The target is a GIY-YIG domain-containing protein from Caudoviricetes.

Target sequence: MDSDSNAGVYVLRLEHGKWYVGYSADLAHRLDRHTRGGGAAGWTRTHKVLEVYAVVRGVGKDYEREATLSLMRQCGWENVRGAGWCCEYLAHPPKALRS

Starting nanobody, numbered sequentially along its chain: QVQLQESGGGLVQAGGSLRLSCAASGRTISRGSMGWFRQAPGTEREFVAAILALVDTKYYADSVKGRFTISIDKAKNTVYLQMNSLKPEDTAVYYCAAYRYSPSGGDKTYWGQGTQVTVSS

Computed backbone of the complex, before any changes:
């Protein structure tokens, strides 16, 4: 009996000092795919997954966005993708990083 | 292996404050995520708050936003829940949780034993 949501937000540590933040309604399945190399997005295909760094169950896409922005501030926006910032190339820092 | 030890629960009057603590052993909380959940009798365990340690990203259930604050003391390997403006509906057993993932072991949530918070009117 598991009252916890299978849904949540996860953070992947990738090659080359890169990071990915994602959301899934089925965390176990999504994390298994990432660690086995299946179903990877372009960013995680270019920068291979080294580890699942963190997971937060029972939260939604608002948390995915906040976690992505926070990680961008700490590690550099060029090194992080997630939420609505999924393109491998970003010409400018996301405007949401201004605080 | 992760062991979680909660403390700080008790009886408090409505409008009062408590701070819950959760000491983690067996792994550092400087990486990964920690959270608080609660369960009142006859209800499902519900999410209260979570934090990603590295980036200090915090998330709260709507019912506690503005009243509760989650925080981490990395040196003590301890996560806290500061509960202000307590209401009788906050009465519950509060559980600390830690998430762990490994390729060989899969995902796993570790729970503390729980600490009772009772808010009297």
């Amino acid at each position: 009996m598991d009252s916890d949501s299978n849904a949540g937000v996860y953070v992947l540590r990738l090659e080359h000092g890169k990071w990915y933040v994602g959301y899934s309604a089925d965390l176990a399945h999504r994390l298994d795919r990432h660690t086995r190399g299946g179903g990877a997005a372009g960013w995680t295909r270019t920068h291979k997954v080294l580890e699942v760094y963190a997971v937060v169950r029972g939260v939604g896409k608002d948390y995915e966005r906040e976690a992505t922005l926070s990680l961008m501030r700490q590690c550099g926006w060029e090194n992080v993708r997630g939420a609505g910032w999924c393109c491998e190339y970003l010409a400018h820092p996301p405007k949401a990083l201004r605080s | 292996q992760v062991q979680l030890q909660e403390s700080g629960g008790g009886l408090v009057q409505a409008g009062g404050s408590l701070r819950l603590s959760c000491a983690a052993s067996g792994r550092t909380i400087s990486r990964g995520s920690m959270g608080w959940f609660r369960q009142a009798p006859g209800t499902e365990r519900e999410f209260v708050a979570a934090i990603l340690a590295l980036v200090d990203t915090k998330y709260y259930a709507d019912s506690v936003k503005g009243r509760f604050t989650i925080s981490i003391d990395k040196a003590k390997n301890t996560v806290y829940l500061q509960m202000n403006s307590l209401k009788p509906e906050d009465t519950a057993v509060y559980y600390c949780a830690a998430y762990r993932y490994s390729p060989s072991g899969g995902d796993k949530t570790y729970w503390g034993q729980g600490t009772q918070v009772t808010v009297s009117s």

Every structure and every effect on binding described here comes from computation, not from experiment.

Relative to the starting nanobody, would p.Asp107Leu in CDR3 be expected to raise or lower binding?

Result: Raise it, most likely. Asp107 forms a salt bridge with target Arg57, whereas leucine rests against target Leu27, Val55 and Arg57. Binder Tyr101 also gains a hydrogen bond to the backbone of target Asp32. This largely hydrophobic patch seems to suit an uncharged side chain better than a carboxylate. The mutant becomes the template, the best design so far, on which further mutations are made.

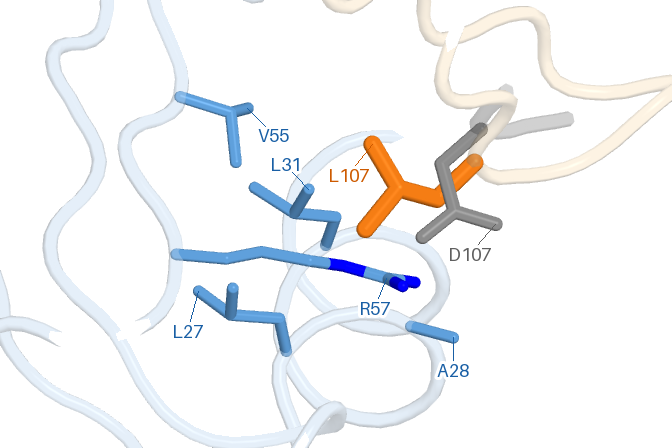
The p.Asp107Leu site near target Leu27, Val55 and Arg57, with the old side chain in gray, the new one in orange and target residues in blue. In every panel, a dashed line is a polar contact in that particular model; the text counts only contacts that most of the models share.

Should the mutant combining p.Val55Thr in CDR2 and p.Pro103Arg in CDR3 be considered a downgrade from the template?

Result: No, a predicted upgrade. Threonine keeps valine's contacts with target Leu71 and Gln74 and adds Ser70, on a partly polar helix face that may welcome a hydroxyl. Pro103 has no steady partner, while arginine lies near the like charge of target Arg36, which hardly explains a gain. Neither mutation can be credited alone, and both enter the template.

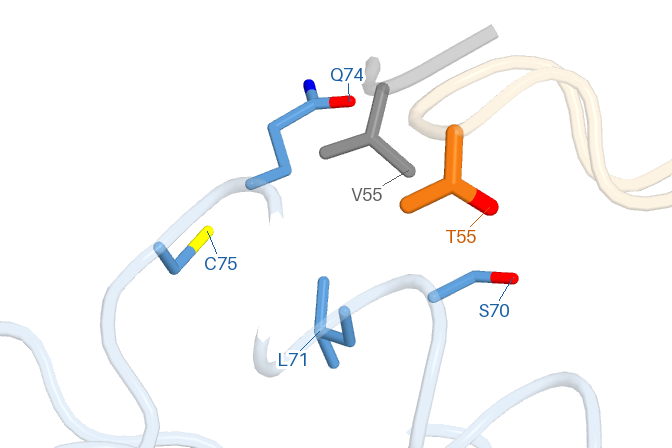
The p.Val55Thr site beside target Ser70, Leu71 and Gln74.

In which direction is p.Tyr99Asn, in CDR3, predicted to shift affinity?

Result: Neither direction; affinity is likely unchanged. Tyrosine lies along target strand residues Val55, Val56 and Arg57. Asparagine gives up Val56, keeps the others and hydrogen-bonds to the backbone of target Val55. The aromatic ring appears dispensable, but the template stays as it is.

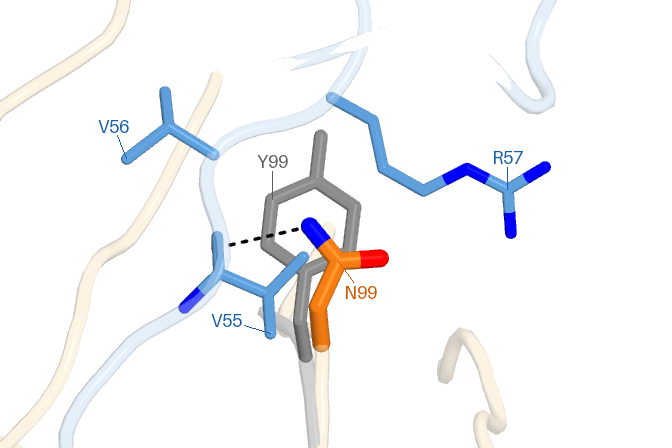
The p.Tyr99Asn site along target Val55, Val56 and Arg57.

Could p.Tyr101Asp, in CDR3, give the binder a tighter hold on the target?

Result: No, the predicted hold is far looser. Tyr101 nestles against target Leu31, Thr35 and Val52 and hydrogen-bonds to Asp32 and Thr35. Aspartate retains only Val52. It is probably too short to bridge the target's helix and strand, and it brings a negative charge to a site bordered by target Asp32 and Glu51. The template keeps tyrosine.

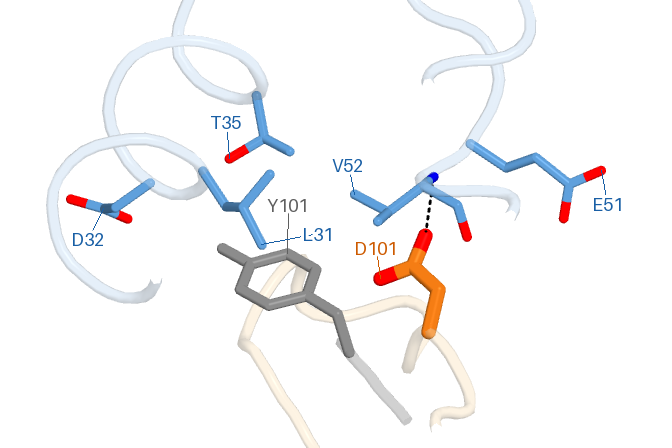
The p.Tyr101Asp site among target Leu31, Asp32, Thr35 and Val52.

What is the expected binding outcome of p.Thr57Arg in CDR2?

Result: Probably diminished binding. Thr57 sits against target Tyr63, Glu66 and Ser70 and hydrogen-bonds to Ser70. Arginine touches only Glu66 and forms no salt bridge with it. A compact side chain seems to fit this helix better than a long one, even with an opposite charge nearby. Threonine stays.

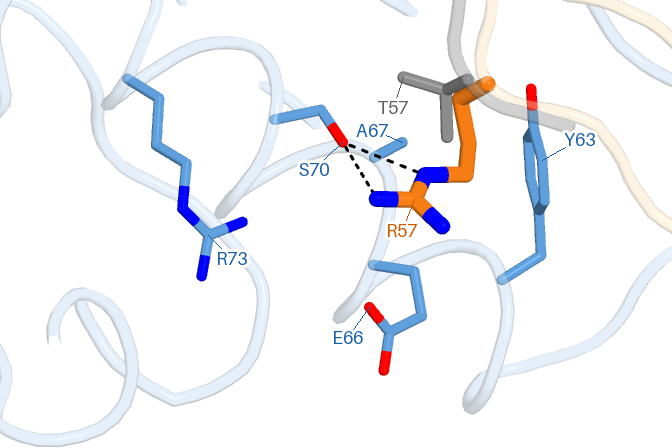
The p.Thr57Arg site facing target Tyr63, Glu66 and Ser70.

Relative to the template, would p.Tyr101Gly in CDR3 be expected to raise or lower binding?

Result: Lower it, most likely, and by a wide margin. Glycine only grazes target Val52, losing tyrosine's contacts with Leu31 and Thr35 and its hydrogen bonds to Asp32 and Thr35. Since glycine adds no charge, the loss of the tyrosine side chain appears costly in itself. The mutation is dropped.

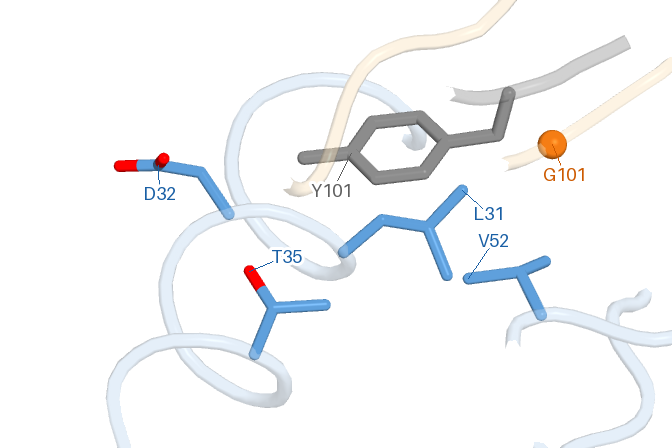
The p.Tyr101Gly site with target Leu31, Asp32, Thr35 and Val52.

Should p.Tyr59Met, in CDR2, be considered a downgrade from the template?

Result: No, essentially a lateral move in predicted binding. Tyrosine leans on target Val59, in a loop, and Tyr63, in the following helix. Methionine keeps both and also reaches Asp62. A flexible nonpolar chain can apparently stand in for the ring, though it offers no advantage and is not adopted.

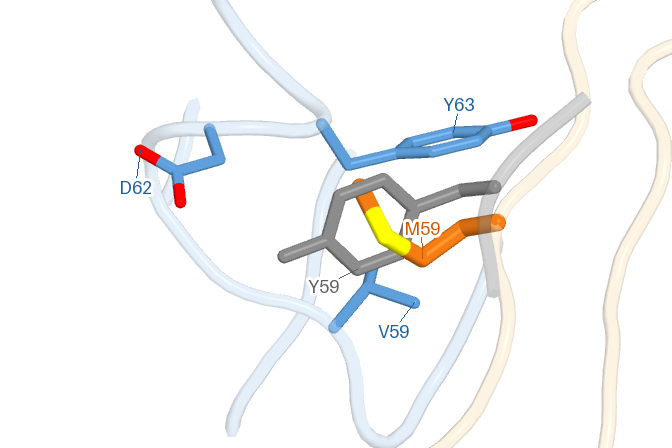
The p.Tyr59Met site next to target Val59, Asp62 and Tyr63.

In which direction is p.Leu52Gln, in CDR2, predicted to shift affinity?

Result: Downward; affinity likely drops sharply. Leu52 makes only glancing contact with target Val11, Tyr53, Ala54, Tyr63 and Ala67, but together these form a hydrophobic surround. Glutamine settles against Ala54, and binder Thr57 loses its hydrogen bond to target Ser70. Burying a polar amide without a partner is a plausible cause, so light contacts need not mean an unimportant residue. Leucine stays.

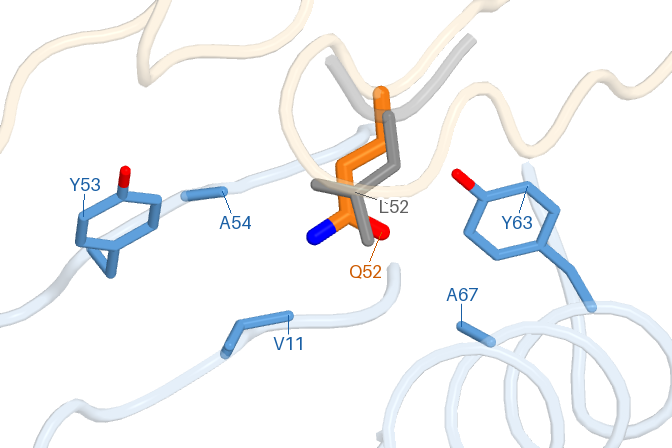
The p.Leu52Gln site amid target Val11, Tyr53, Ala54, Tyr63 and Ala67.

Could p.Tyr99Ala, in CDR3, give the binder a tighter hold on the target?

Result: Yes, a tighter hold is predicted. Alanine loses tyrosine's contact with target Val56 but still meets Val55 and Arg57, and binder Leu107 gains contact with target Ala28. A very small side chain may let CDR3 settle more snugly, in a way the larger, polar asparagine does not. Ala99 joins the template.

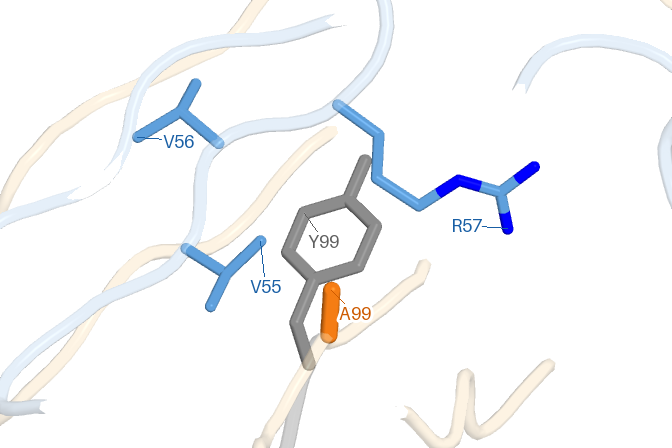
The p.Tyr99Ala site along target Val55, Val56 and Arg57.

What is the expected binding outcome of p.Tyr59Pro in CDR2?

Result: Probably improved binding. Proline touches target Val59 and Tyr63 just as tyrosine does, so the differences lie elsewhere. Binder framework residue Phe37 now meets target Arg57, the backbone of binder Thr55 hydrogen-bonds to target Ser70, and binder Thr57 switches its hydrogen bond from Ser70 to Tyr63. Proline's constrained backbone may reposition CDR2 as methionine cannot. The mutation is carried forward.

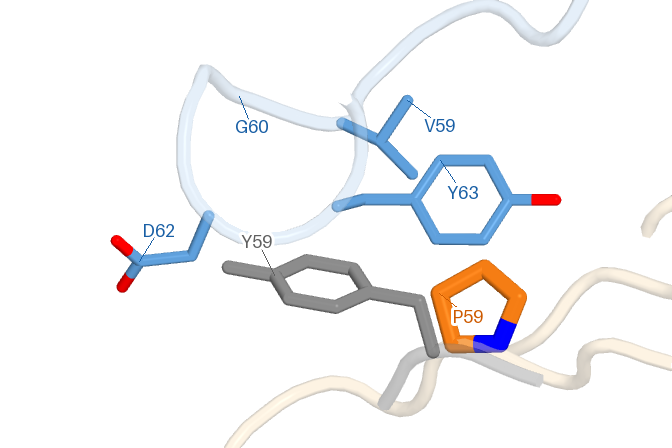
The p.Tyr59Pro site beside target Val59 and Tyr63.

Relative to the template, would p.Pro59Val in CDR2 be expected to raise or lower binding?

Result: Lower it, most likely. Valine still touches target Val59 and Tyr63, but the changes that accompany proline are undone. Binder Phe37 leaves target Arg57, binder Thr55 loses its backbone bond to target Ser70, and the side chain of binder Thr57 returns to Ser70, although its backbone now bonds to Tyr63. As valine is similarly small and nonpolar, proline's advantage probably lies in backbone shape. Proline stays.

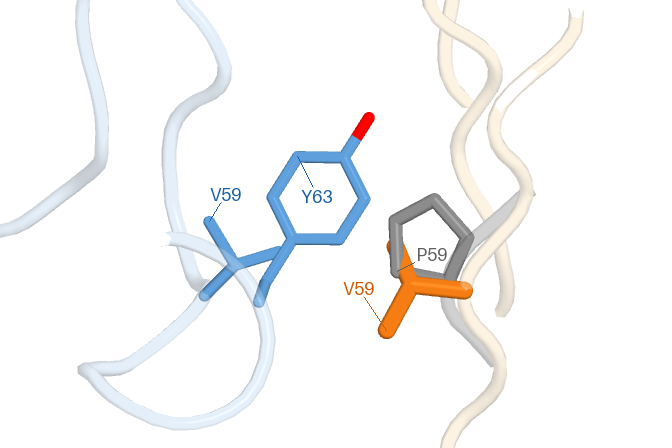
The p.Pro59Val site beside target Val59 and Tyr63.

Should the mutant combining p.Ser33Glu in CDR1 and p.Leu107Phe in CDR3 be considered a downgrade from the template?

Result: No, the prediction is essentially a lateral move. Glutamate exchanges serine's hydrogen bond to the backbone of target Val55 for contact with Ala54. Phenylalanine keeps leucine's contacts with target Leu27 and Ala28 but trades Val55 for Asn6. Elsewhere, binder Arg31 bonds to the backbone of target Tyr53, and binder Leu52 and Thr55 reach target Val56 and Ala67, respectively. Gains and losses may cancel, and neither mutation is kept.

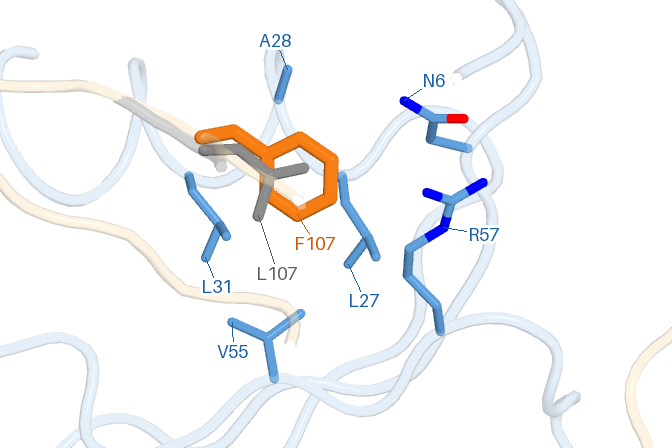
The p.Leu107Phe site near target Asn6, Leu27, Ala28 and Val55.

In which direction is p.Gly32Phe, in CDR1, predicted to shift affinity?

Result: Downward; affinity likely drops. Glycine brushes target Tyr53 and Ala54, while phenylalanine finds no steady partner. Binder Arg31 loses its salt bridge to target Glu51 and its contact with Tyr53, and binder Ala99 parts from target Val55. New contacts from binder Leu52 and Thr55 do not appear to compensate. The bulky residue probably disturbs how CDR1 lies along the target strand, and glycine is retained.

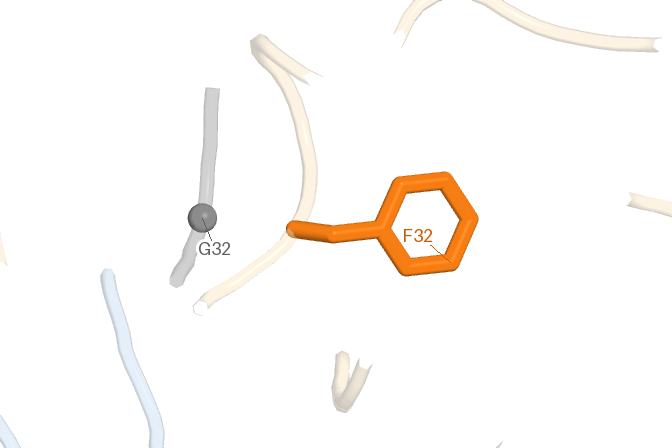
The p.Gly32Phe site, with the old binder laid onto the new pose and no target residue near enough to be drawn.

Could p.Leu54Met in CDR2, together with p.Leu107Asn in CDR3, give the binder a tighter hold?

Result: No, the predicted hold stays similar. Methionine preserves leucine's contacts with target Trp19, Tyr53 and Leu71, though the backbone hydrogen bond to Gln74 is lost. Asn107 keeps only target Ala28, giving up Leu27 and Val55. CDR2 also readjusts: binder Asp56 replaces Thr55 in bonding to target Ser70, binder Thr57 leaves target Tyr63, and binder Leu52 and Ala53 gain contacts. The mutations may offset each other, or removing the charge at binder position 107 may matter more than adding leucine. The template is unchanged.

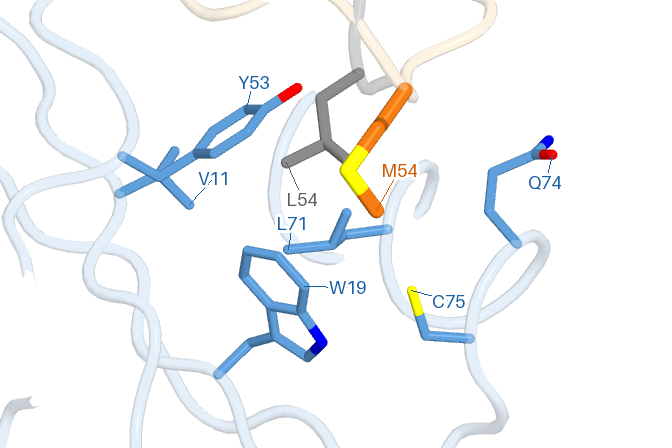
The p.Leu54Met site against target Trp19, Tyr53 and Leu71.

What is the expected binding outcome of p.Arg103Thr with p.Gly105Met, both in CDR3?

Result: Probably unchanged binding. In the template, Arg103 rests on target Thr35 and hydrogen-bonds to that residue's backbone, while its own backbone bonds to target Arg36. Threonine keeps only the Arg36 bond, which does not require a particular side chain. Neither glycine nor methionine at binder position 105 engages the target steadily. The arginine side chain thus seems to contribute little, and neither mutation is adopted.

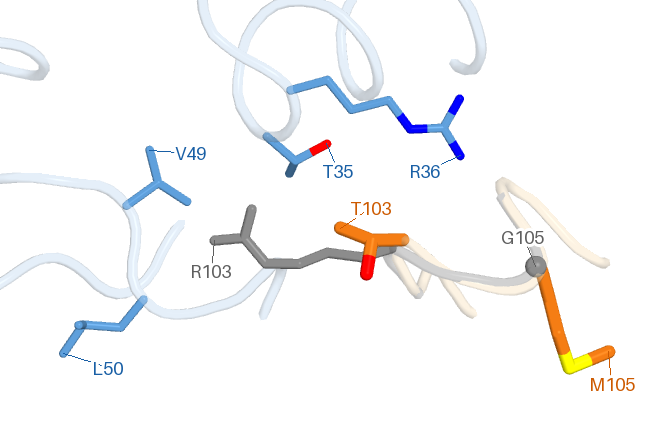
The p.Arg103Thr and p.Gly105Met sites, with target Thr35, Arg36, Val49 and Leu50.

Relative to the template, would p.Thr55Ser in CDR2 be expected to raise or lower binding?

Result: Neither; it would likely leave binding unchanged. Threonine touches target Leu71 and bonds to Ser70 through its backbone. Serine loses Leu71 but bonds to Ser70 through its hydroxyl. Binder Leu54 and Thr57 lose their hydrogen bonds to target Gln74 and Tyr63, while binder Gly32 and Asp56 gain backbone bonds to target Tyr53 and Ser70. This network seems able to rearrange at little cost. Threonine stays.

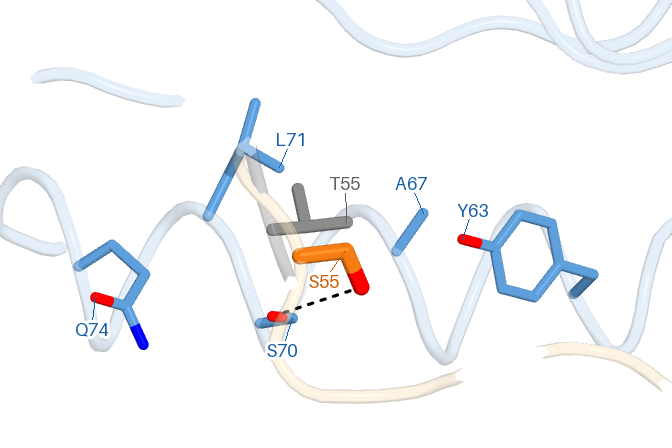
The p.Thr55Ser site facing target Ser70, Leu71 and Gln74.

Should p.Tyr101Leu, in CDR3, be considered a downgrade from the template?

Result: Yes, a predicted downgrade. Leucine keeps the hydrophobic contacts with target Leu31 and Val52 but loses Thr35 and tyrosine's hydrogen bonds to it and to Asp32. The setback is milder than with aspartate or glycine, though those are tested on an earlier template. Nonpolar bulk probably does part of the job, and tyrosine's reach and hydroxyl the rest. Tyr101 remains.

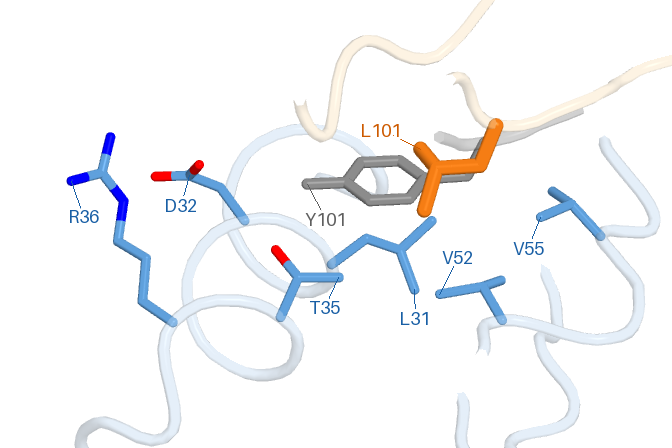
The p.Tyr101Leu site among target Leu31, Asp32, Thr35 and Val52.

In which direction is p.Arg31Phe, in CDR1, predicted to shift affinity?

Result: Neither direction; affinity is likely unchanged. Arginine forms a salt bridge with target Glu51 and lies against Tyr53, whereas phenylalanine merely skims Tyr53. The salt bridge apparently adds little, so its loss alone is unlikely to explain the outcome of p.Gly32Phe. The template keeps arginine.

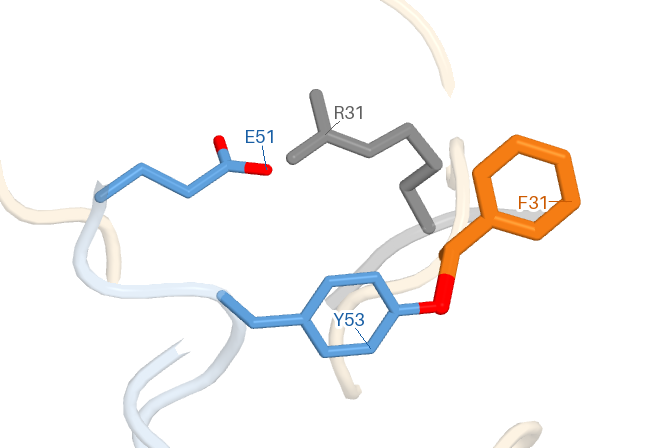
The p.Arg31Phe site near target Glu51 and Tyr53.

Could p.Ser33Asp, in CDR1, give the binder a tighter hold on the target?

Result: No, the hold is expected to stay similar. Aspartate loses serine's hydrogen bond to the backbone of target Val55 and rests on Ala54 instead. As in the mutant carrying Glu33, binder Arg31, Leu52 and Thr55 pick up contacts with target Tyr53, Val56 and Ala67, respectively, which may make up the difference. Serine is retained.

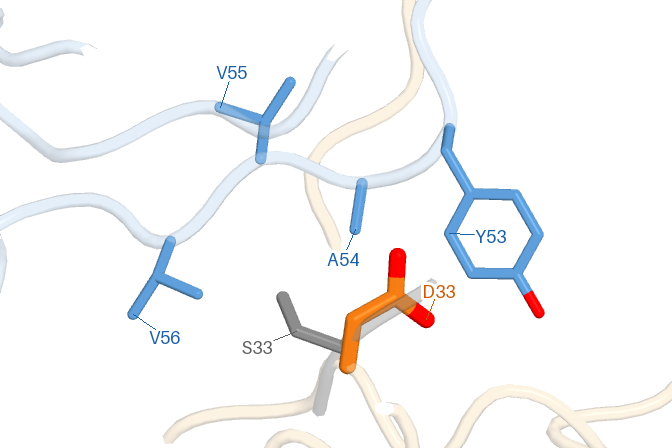
The p.Ser33Asp site along target Tyr53, Ala54, Val55 and Val56.

The best design overall carries p.Val55Thr, p.Tyr59Pro, p.Tyr99Ala, p.Pro103Arg and p.Asp107Leu. Its modelled interface is confident, and it is predicted to bind far better than the starting nanobody.

Final sequence: QVQLQESGGGLVQAGGSLRLSCAASGRTISRGSMGWFRQAPGTEREFVAAILALTDTKPYADSVKGRFTISIDKAKNTVYLQMNSLKPEDTAVYYCAAARYSRSGGLKTYWGQGTQVTVSS

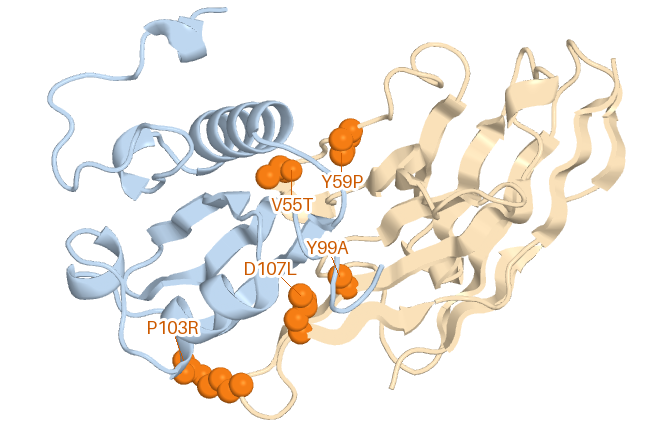
The whole final complex, with the target in pale blue, the binder in pale orange and the side chains that differ from the start as orange spheres.

Against this target, the predictions favor a binder that covers the strand from Val52 to Arg57 and the helices flanking it. In CDR3, they favor tyrosine at position 101, which combines nonpolar contact with target Leu31 and Val52 and hydrogen bonds to Asp32 and Thr35. Binder position 99 does best with a small alanine, and position 107 with an uncharged residue such as leucine, facing target Leu27, Ala28 and Val55.

In CDR2, they favor hydrophobic Leu52, a nonpolar residue at 54 against target Trp19, Tyr53 and Leu71, small hydroxyl-bearing residues at 55 and 57 along the target helix, and proline at 59. Binder framework residues Phe37, Arg45 and Phe47, and Thr109 in CDR3, also touch the target, but their importance is untested. Binder positions 31, 33, 103 and 105 appear tolerant.

The predictions argue against replacing binder Tyr101, or placing a polar amide at 52, a long charged chain at 57, a bulky ring at 32 or aspartate at 107. Overall, they reward close fit and suitable loop shape more than salt bridges.